This starting design is a nanobody modelled against a helix-turn-helix protein, a fold best known from DNA-binding proteins. Every structure here is a prediction, and every verdict on binding is computed from those predictions, not measured at the bench. Numbering simply counts along each chain and follows no antibody scheme.

Target sequence: MFKVLLNRDNLEKAMLRHNLSRKLLAKKIGITPSYLCRILNGKQAPTAAVRQTLLDYFKSYSFDDLFTIEENGDG
Starting nanobody: EVQLVESGGGLVQPGGSLRLSCAASGRTDSIALLGWFRQAPGKGRELVASINAIVGSTYYPDSVEGRFTISRDNAKRMVYLQMNSLRAEDTAVYYCAAAKYIEDADRPDYWGQGTQVTVSS

A model of the two together, with the target as the first chain:
Amino acid sequence: MFKVLLNRDNLEKAMLRHNLSRKLLAKKIGITPSYLCRILNGKQAPTAAVRQTLLDYFKSYSFDDLFTIEENGDG
Amino acid sequence: EVQLVESGGGLVQPGGSLRLSCAASGRTDSIALLGWFRQAPGKGRELVASINAIVGSTYYPDSVEGRFTISRDNAKRMVYLQMNSLRAEDTAVYYCAAAKYIEDADRPDYWGQGTQVTVSS
Repeated sequence: MFKVLLNRDNLEKAMLRHNLSRKLLAKKIGITPSYLCRILNGKQAPTAAVRQTLLDYFKSYSFDDLFTIEENGDG
Repeated sequence: EVQLVESGGGLVQPGGSLRLSCAASGRTDSIALLGWFRQAPGKGRELVASINAIVGSTYYPDSVEGRFTISRDNAKRMVYLQMNSLRAEDTAVYYCAAAKYIEDADRPDYWGQGTQVTVSS
């Protein structure tokens, strides 16, 4: 089974280039800051709706730029 | 509070089309998610379309992708679901729903009363 996680390094770089704090990004895309923190830290997989919102917000980034696909398992 | 009222349901033959409407009223300025769910007899409710009211992003599960389109008219506080190429498995009660945050797409804060869609030959 696979899950889709945020690519933390790439999203943080995108946020720096757009002068976005975590709080400001969360507000601009309609999520809570705590949810953003959890998906950045890999503690929760972003939902499909959140993934699509991020792709539309960061239009110059592809799916593979923003996300990684990982197997469910130890590690 | 937010109130949601659906309309446009009915009986349609397979391959047909219907357009559902949802009128939103109340304090809608805090809503990030607007969407449509459906519940077939004996099953749970499932999301069939959502739109991010801040960014404009839409999402559809594979079962309806390419057949259903969500849209909204912000000035009229209306959300629409255009359903094309309808199949018997699309028979369900369809609900308009809303949430404050996109991460709550599976458990929206507000629900309409529902409108029946029946696809039958």

The nanobody uses all three of its loops, with CDR2 and CDR3 doing most of the work. In CDR2, the binder's Asn52 side chain hydrogen-bonds to the backbone of the target's Ile29 and to Thr53. Val55 rests on the same two residues, Ser57 sits against Gln52, Thr53 and Asp56 with a hydrogen bond to Asp56, and Tyr59 covers Ala48. In CDR3, Tyr101 lies on the target's loop residues Ile31 and Thr32, while Ile102 pairs backbone to backbone with Gly30 and nestles against Ala49 and Val50. Glu103 touches Ile31 and Tyr35, and its side chain hydrogen-bonds to Thr32 and to that residue's backbone. From CDR1, Ala32 adds a contact with Gly30.

Trial 1 makes three changes: valine 55 to proline and threonine 58 to phenylalanine, both in CDR2, and isoleucine 102 to leucine in CDR3. The trio scores far below the starting design, which stays the best design so far. Pro55 loses Val55's hold on the target's Ile29 and Thr53, and Phe58 finds no lasting partner. Leu102 keeps its backbone pairing with Gly30 and even reaches Thr53. Nearby, Asn52 drops its hydrogen bond to the Ile29 backbone and Tyr59 leaves Ala48. The damage appears to centre on CDR2, though the trial cannot say which change is to blame.

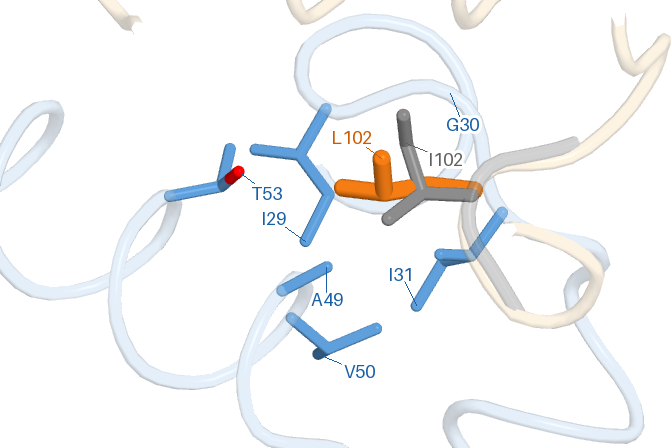
Isoleucine 102 to leucine, with the old side chain in gray, the new one in orange and target residues including Gly30, Ala49, Val50 and Thr53 in blue. Only one of the repeated predictions is pictured each time, with dashes for its possible hydrogen bonds; some don't hold up in repeat predictions, and the text doesn't count them.

Trial 2 changes tyrosine 59 to glutamate, at the CDR2 position facing the target's Ala48. It is predicted to weaken binding greatly, so the starting design remains the reference. Tyr59 lies firmly on Ala48, whereas Glu59 only grazes Ala48 and Ala49. Asn52 also loses its hydrogen bond to the Ile29 backbone, and Val55 its contact with Ile29. A likely reason is that a negative charge gains little from two nonpolar alanines.

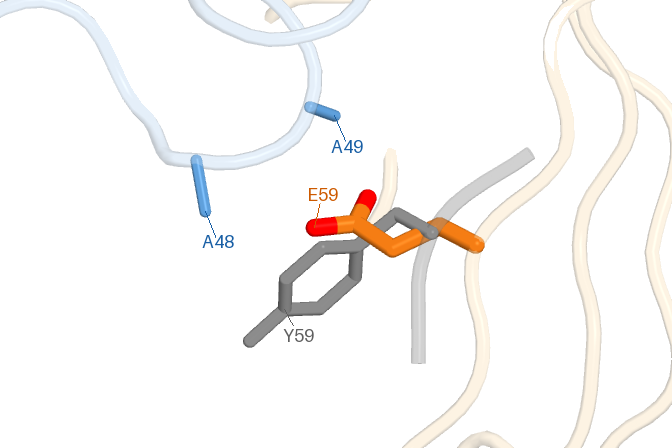
Tyrosine 59 to glutamate, beside the target's Ala48 and Ala49.

Trial 3 combines serine 57 to threonine in CDR2 with tyrosine 101 to phenylalanine and glutamate 103 to lysine in CDR3. The result scores far below the best design so far, which is unchanged. The model no longer settles on a dependable placement for the nanobody, so there are no new contacts to read. At stake are Ser57's hydrogen bond to the target's Asp56, Tyr101's place on Ile31 and Thr32, and Glu103's hydrogen bonds to Thr32. Swapping a negative side chain for a positive one at 103 is the most drastic change chemically, but nothing here isolates it.

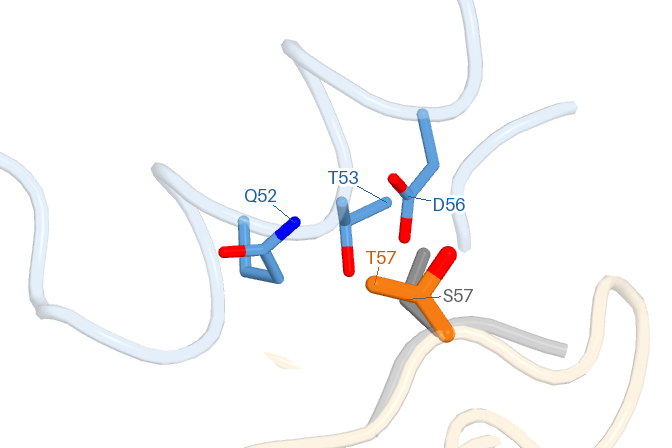
Serine 57 to threonine, laid onto the earlier design's pose, near the target's Gln52, Thr53 and Asp56.

Trial 4 changes glutamate 103 to serine, alone, in the middle of CDR3. It scores far below the best design so far, and the starting design is kept. Glu103 has been touching the target's Ile31 and Tyr35 while hydrogen-bonding to Thr32; with Ser103, the predicted binding arrangement is no longer trustworthy. Serine is polar too, but it is shorter and uncharged, so it probably cannot stand in for glutamate here.

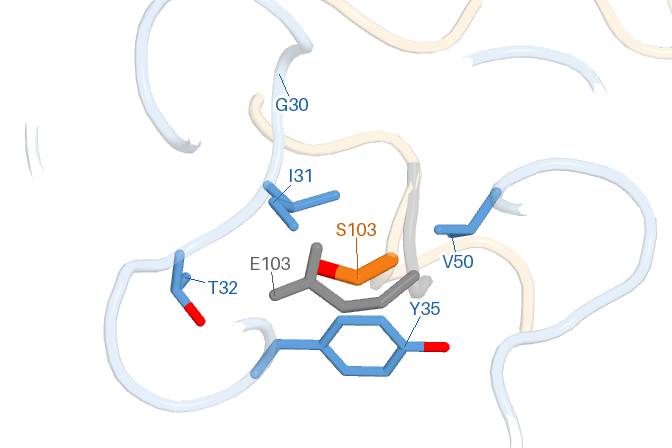
Glutamate 103 to serine, near the target's Ile31, Thr32 and Tyr35.

Trial 5 changes isoleucine 54 to valine, near the tip of CDR2. This small trim is predicted to weaken binding by a large margin, so it is not carried forward. Ile54 makes only light contact with the target's Lys27, Lys28 and Gly30, and Val54 actually settles more firmly on Lys28. The contacts therefore don't explain the drop, and it is better left as an open question.

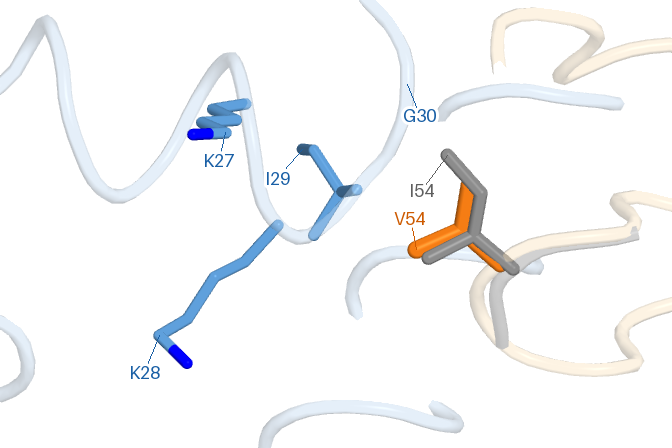
Isoleucine 54 to valine, near the target's Lys27, Lys28, Ile29 and Gly30.

Trial 6 brings asparagine 52 to threonine and serine 57 to tyrosine, both in CDR2, plus lysine 100 to threonine in CDR3. Together they score far below the best design so far, which still stands. The prediction offers no reliable placement for this variant. Before the changes, Asn52 hydrogen-bonds to Thr53 and the Ile29 backbone of the target, Ser57 does so to Asp56, and Lys100 merely brushes Gly30. Two hydrogen-bonding positions are disturbed at once, which may be why the pose is lost, but their shares can't be separated.

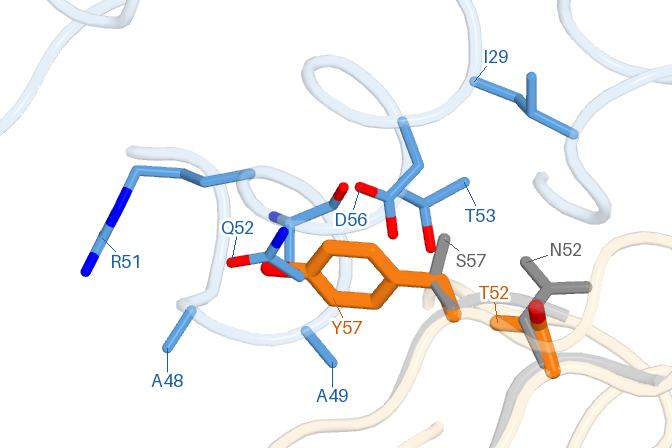
Serine 57 to tyrosine and asparagine 52 to threonine, laid onto the earlier design's pose, near the target's Ile29, Gln52, Thr53 and Asp56.

Trial 7 joins alanine 32 to valine in CDR1, isoleucine 54 to alanine in CDR2 and glutamate 103 to leucine in CDR3. The outcome is another large predicted loss, and the starting design holds its place. Again the model cannot place the nanobody with any assurance. Ala32's contact with the target's Gly30 and Ile54's light touches are both in play, but so is Glu103, whose hydrogen bonds to Thr32 a nonpolar leucine cannot make. That is a plausible contributor, not a proven one.

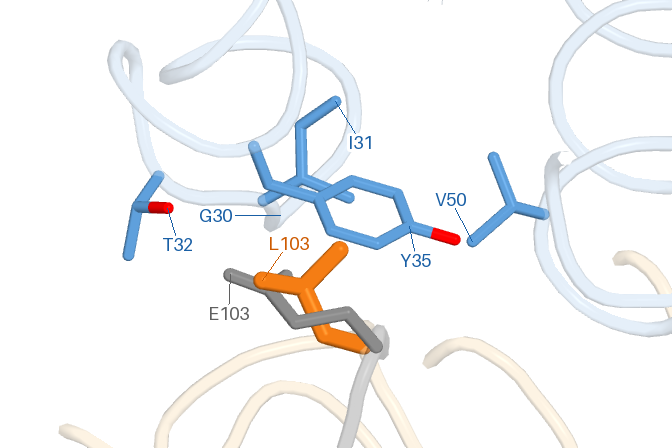
Glutamate 103 to leucine, laid onto the earlier design's pose, near the target's Ile31, Thr32 and Tyr35.

Trial 8 changes serine 57 to lysine, in CDR2 opposite the target's Asp56. On paper, a positive charge facing a negative one looks attractive. The variant nonetheless scores far below the best design so far and is dropped. Ser57 fits against Gln52, Thr53 and Asp56 and hydrogen-bonds to the last of these; with Lys57, no pose is predicted with confidence. Perhaps the long side chain is simply too big for a spot that a small serine fills.

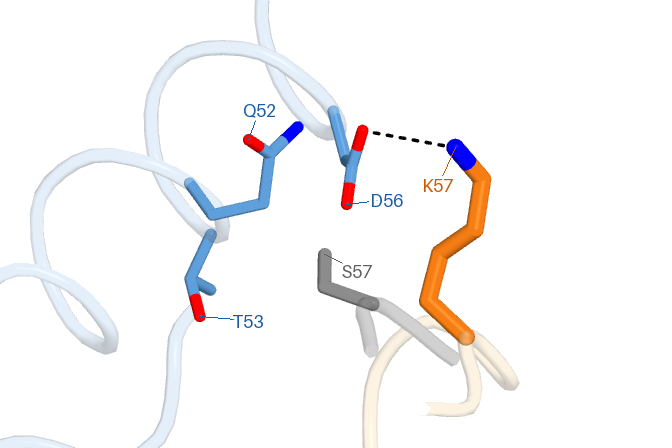
Serine 57 to lysine, near the target's Gln52, Thr53 and Asp56.

Trial 9 changes alanine 105 to serine, late in CDR3. It scores above the best design so far and takes its place, so later trials build on Ser105. Ala105 has no lasting contact with the target, while Ser105 lightly touches Thr47 and Ala49. A small polar group near Thr47 may help a little, though such slight contacts explain only part of the gain at best.

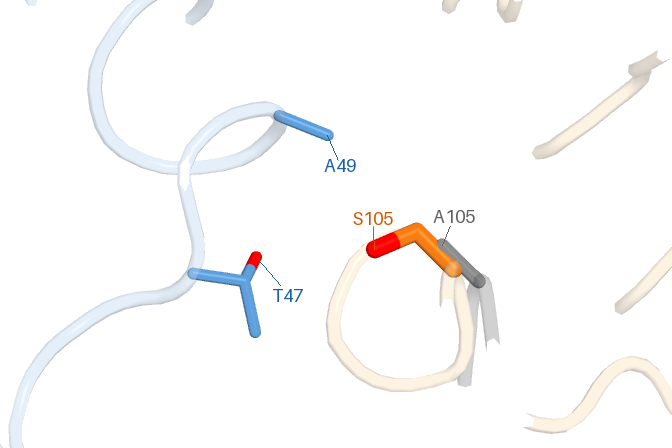
Alanine 105 to serine, near the target's Thr47 and Ala49.

Trial 10 changes alanine 32 to histidine in CDR1, and valine 55 to methionine and tyrosine 59 to serine in CDR2. The set scores below the best design so far, and the Ser105 design stays. His32 keeps the contact with the target's Gly30, and Met55 extends its reach from Ile29 and Thr53 to Asp56 and Tyr57. Ser59, however, only skims Ala48 and Ala49, and Ser57 shifts from Asp56 towards Gln52. The smaller side chain at 59 may cost more contact than Met55 adds, but with three changes at once that is a guess.

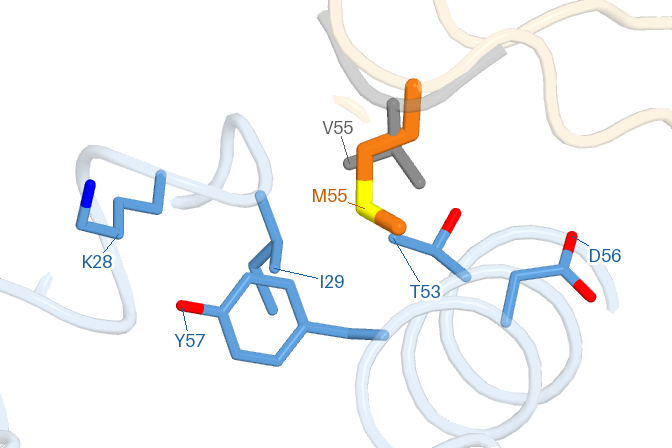
Valine 55 to methionine, near the target's Ile29, Thr53, Asp56 and Tyr57.

Trial 11 changes lysine 100 to glutamine, early in CDR3. It scores level with the best design so far, so the design is left as it was. Lys100 barely meets the target's Gly30, and Gln100 does the same. Removing the positive charge makes no visible difference, presumably because this side chain does little at the interface.

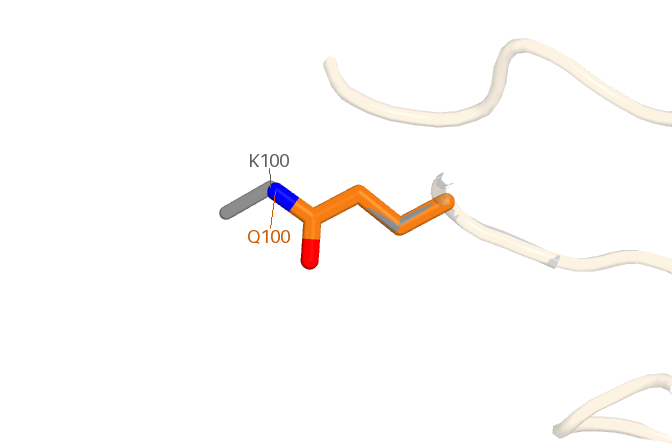
Lysine 100 to glutamine, with no target residue close enough to be drawn.

Trial 12 changes isoleucine 102 to valine, in the CDR3 stretch that pairs with the target's Gly30. It is predicted to strengthen binding and becomes the best design so far, with Val102 joining Ser105. Val102 keeps everything Ile102 had: the backbone pairing with Gly30 and the contacts with Gly30, Ala49 and Val50. Elsewhere Ser57 gains Gln52, while Glu103 gives up some contact with Thr32. The slightly smaller nonpolar side chain may just fit more comfortably, as the contacts at 102 don't account for the gain.

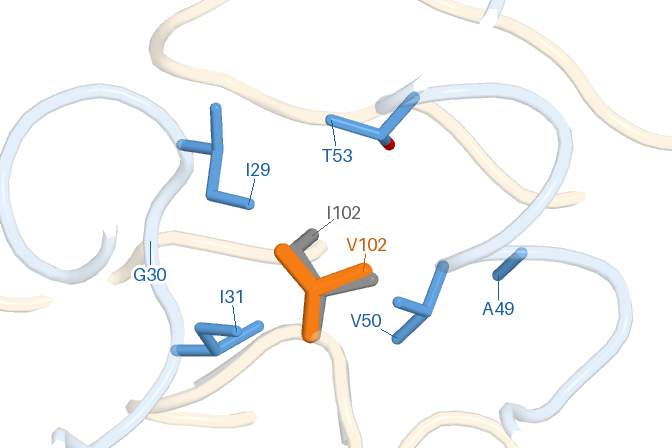
Isoleucine 102 to valine, near the target's Gly30, Ala49 and Val50.

Trial 13 changes glutamate 103 to glycine, in CDR3. The variant scores far below the best design so far and is set aside. Glu103's hydrogen bonds to the target's Thr32 vanish along with its contact with Ile31, leaving Gly103 with a faint touch on Tyr35. Glycine has no side chain to do glutamate's job, which likely explains much of the fall.

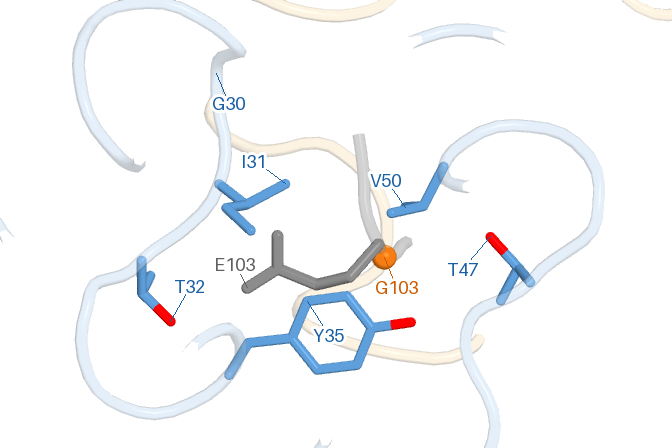
Glutamate 103 to glycine, near the target's Ile31, Thr32 and Tyr35.

Trial 14 takes isoleucine 54 to arginine and tyrosine 59 to valine in CDR2, with tyrosine 101 to phenylalanine in CDR3. The trio scores above the best design so far and replaces it, so all three changes are carried forward. Arg54 now rests on the target's Ile29, where Ile54 had only loose contacts. Val59 reaches Ala48, Ala49 and Gln52 instead of Ala48 alone, and Phe101 keeps Tyr101's place on Ile31 and Thr32. The broader nonpolar contact at 59 is a reasonable partial explanation, but no single change can claim the credit.

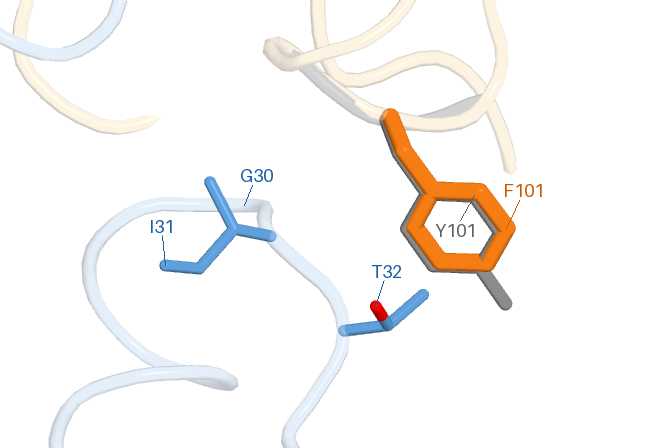
Tyrosine 101 to phenylalanine, near the target's Gly30, Ile31 and Thr32.

Trial 15 changes glutamate 103 to tyrosine, in CDR3. It is predicted to weaken binding, and the best design so far keeps its glutamate. Tyr103 still lies against the target's Ile31 and Tyr35, but both hydrogen bonds to Thr32 are gone. Arg54 also leaves Ile29 and hydrogen-bonds to the Lys27 backbone instead. Losing the bonds to Thr32 probably matters more than the contact that the aromatic ring preserves.

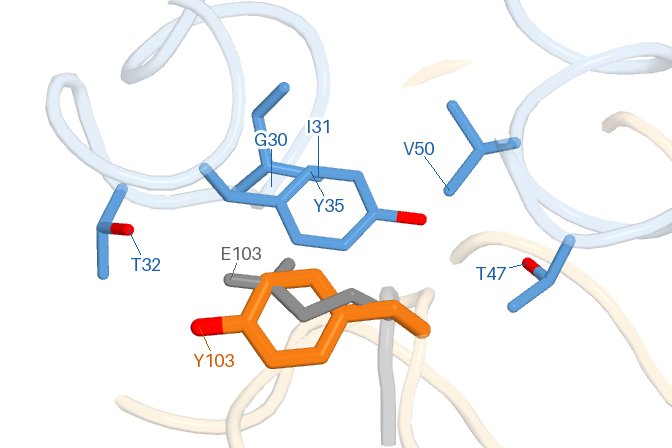
Glutamate 103 to tyrosine, near the target's Ile31, Thr32 and Tyr35.

Trial 16 changes phenylalanine 101 to leucine, in CDR3. It scores below the best design so far, so Phe101 stays. Leu101 touches the same two target residues, Ile31 and Thr32, so the list of contacts shows no difference. Leucine is nonpolar as well but lacks an aromatic ring, and that flat surface may be what is missed.

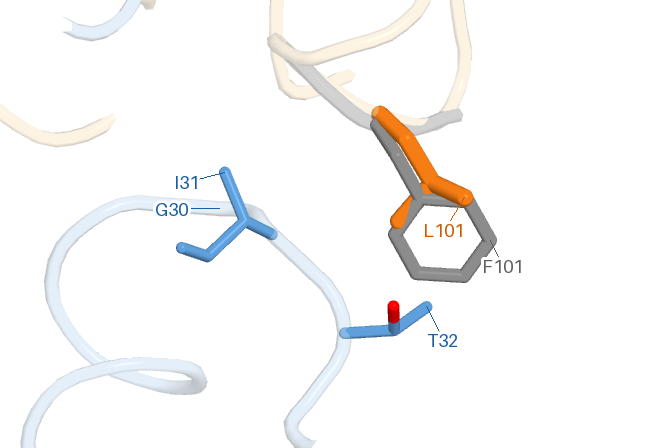
Phenylalanine 101 to leucine, near the target's Gly30, Ile31 and Thr32.

The overall best is therefore the design from trial 14, carrying Arg54, Val59, Phe101, Val102 and Ser105. It scores far above the starting design, and its predicted interface is a confident one.

Final nanobody: EVQLVESGGGLVQPGGSLRLSCAASGRTDSIALLGWFRQAPGKGRELVASINARVGSTVYPDSVEGRFTISRDNAKRMVYLQMNSLRAEDTAVYYCAAAKFVEDSDRPDYWGQGTQVTVSS

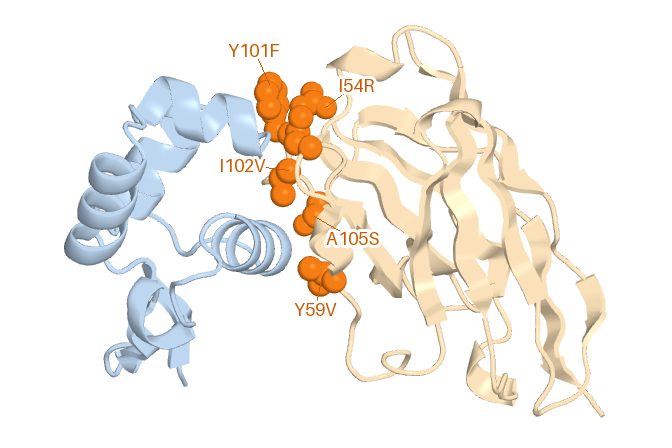
The whole final complex, with the target in pale blue, the nanobody in pale orange and the side chains that differ from the start as orange spheres.

What the predictions favor for this target is a CDR3 that grips the loop at Gly30, Ile31 and Thr32, and a CDR2 that lies along the helical residues from Ala48 to Asp56. Glutamate at 103 is the clearest requirement: every replacement tried there scores lower, alone or in company, and even tyrosine, which keeps the nonpolar contacts, loses the hydrogen bonds to Thr32. Position 102 wants a compact nonpolar side chain beside Ala49 and Val50, with valine ahead of isoleucine; leucine appears only in a losing trio. At 101, an aromatic side chain is favored over leucine, but tyrosine and phenylalanine are never compared on their own.

In CDR2, keep the small, hydrogen-bonding serine at 57 facing Asp56, and avoid lysine there despite the tempting charge match. Position 59 sits over alanines and suits a nonpolar contact surface: glutamate is a poor choice, and valine looks promising, though it arrives with two other changes. Arginine at 54 has the same caveat, and the large loss with valine there remains unexplained. Asn52, Val55 and Ala32 all make useful-looking contacts, but they are changed only in groups, so keeping them is the cautious choice. Serine at 105 is a modest polar addition worth having, while position 100 tolerates glutamine as readily as lysine and is a poor place to look for gains.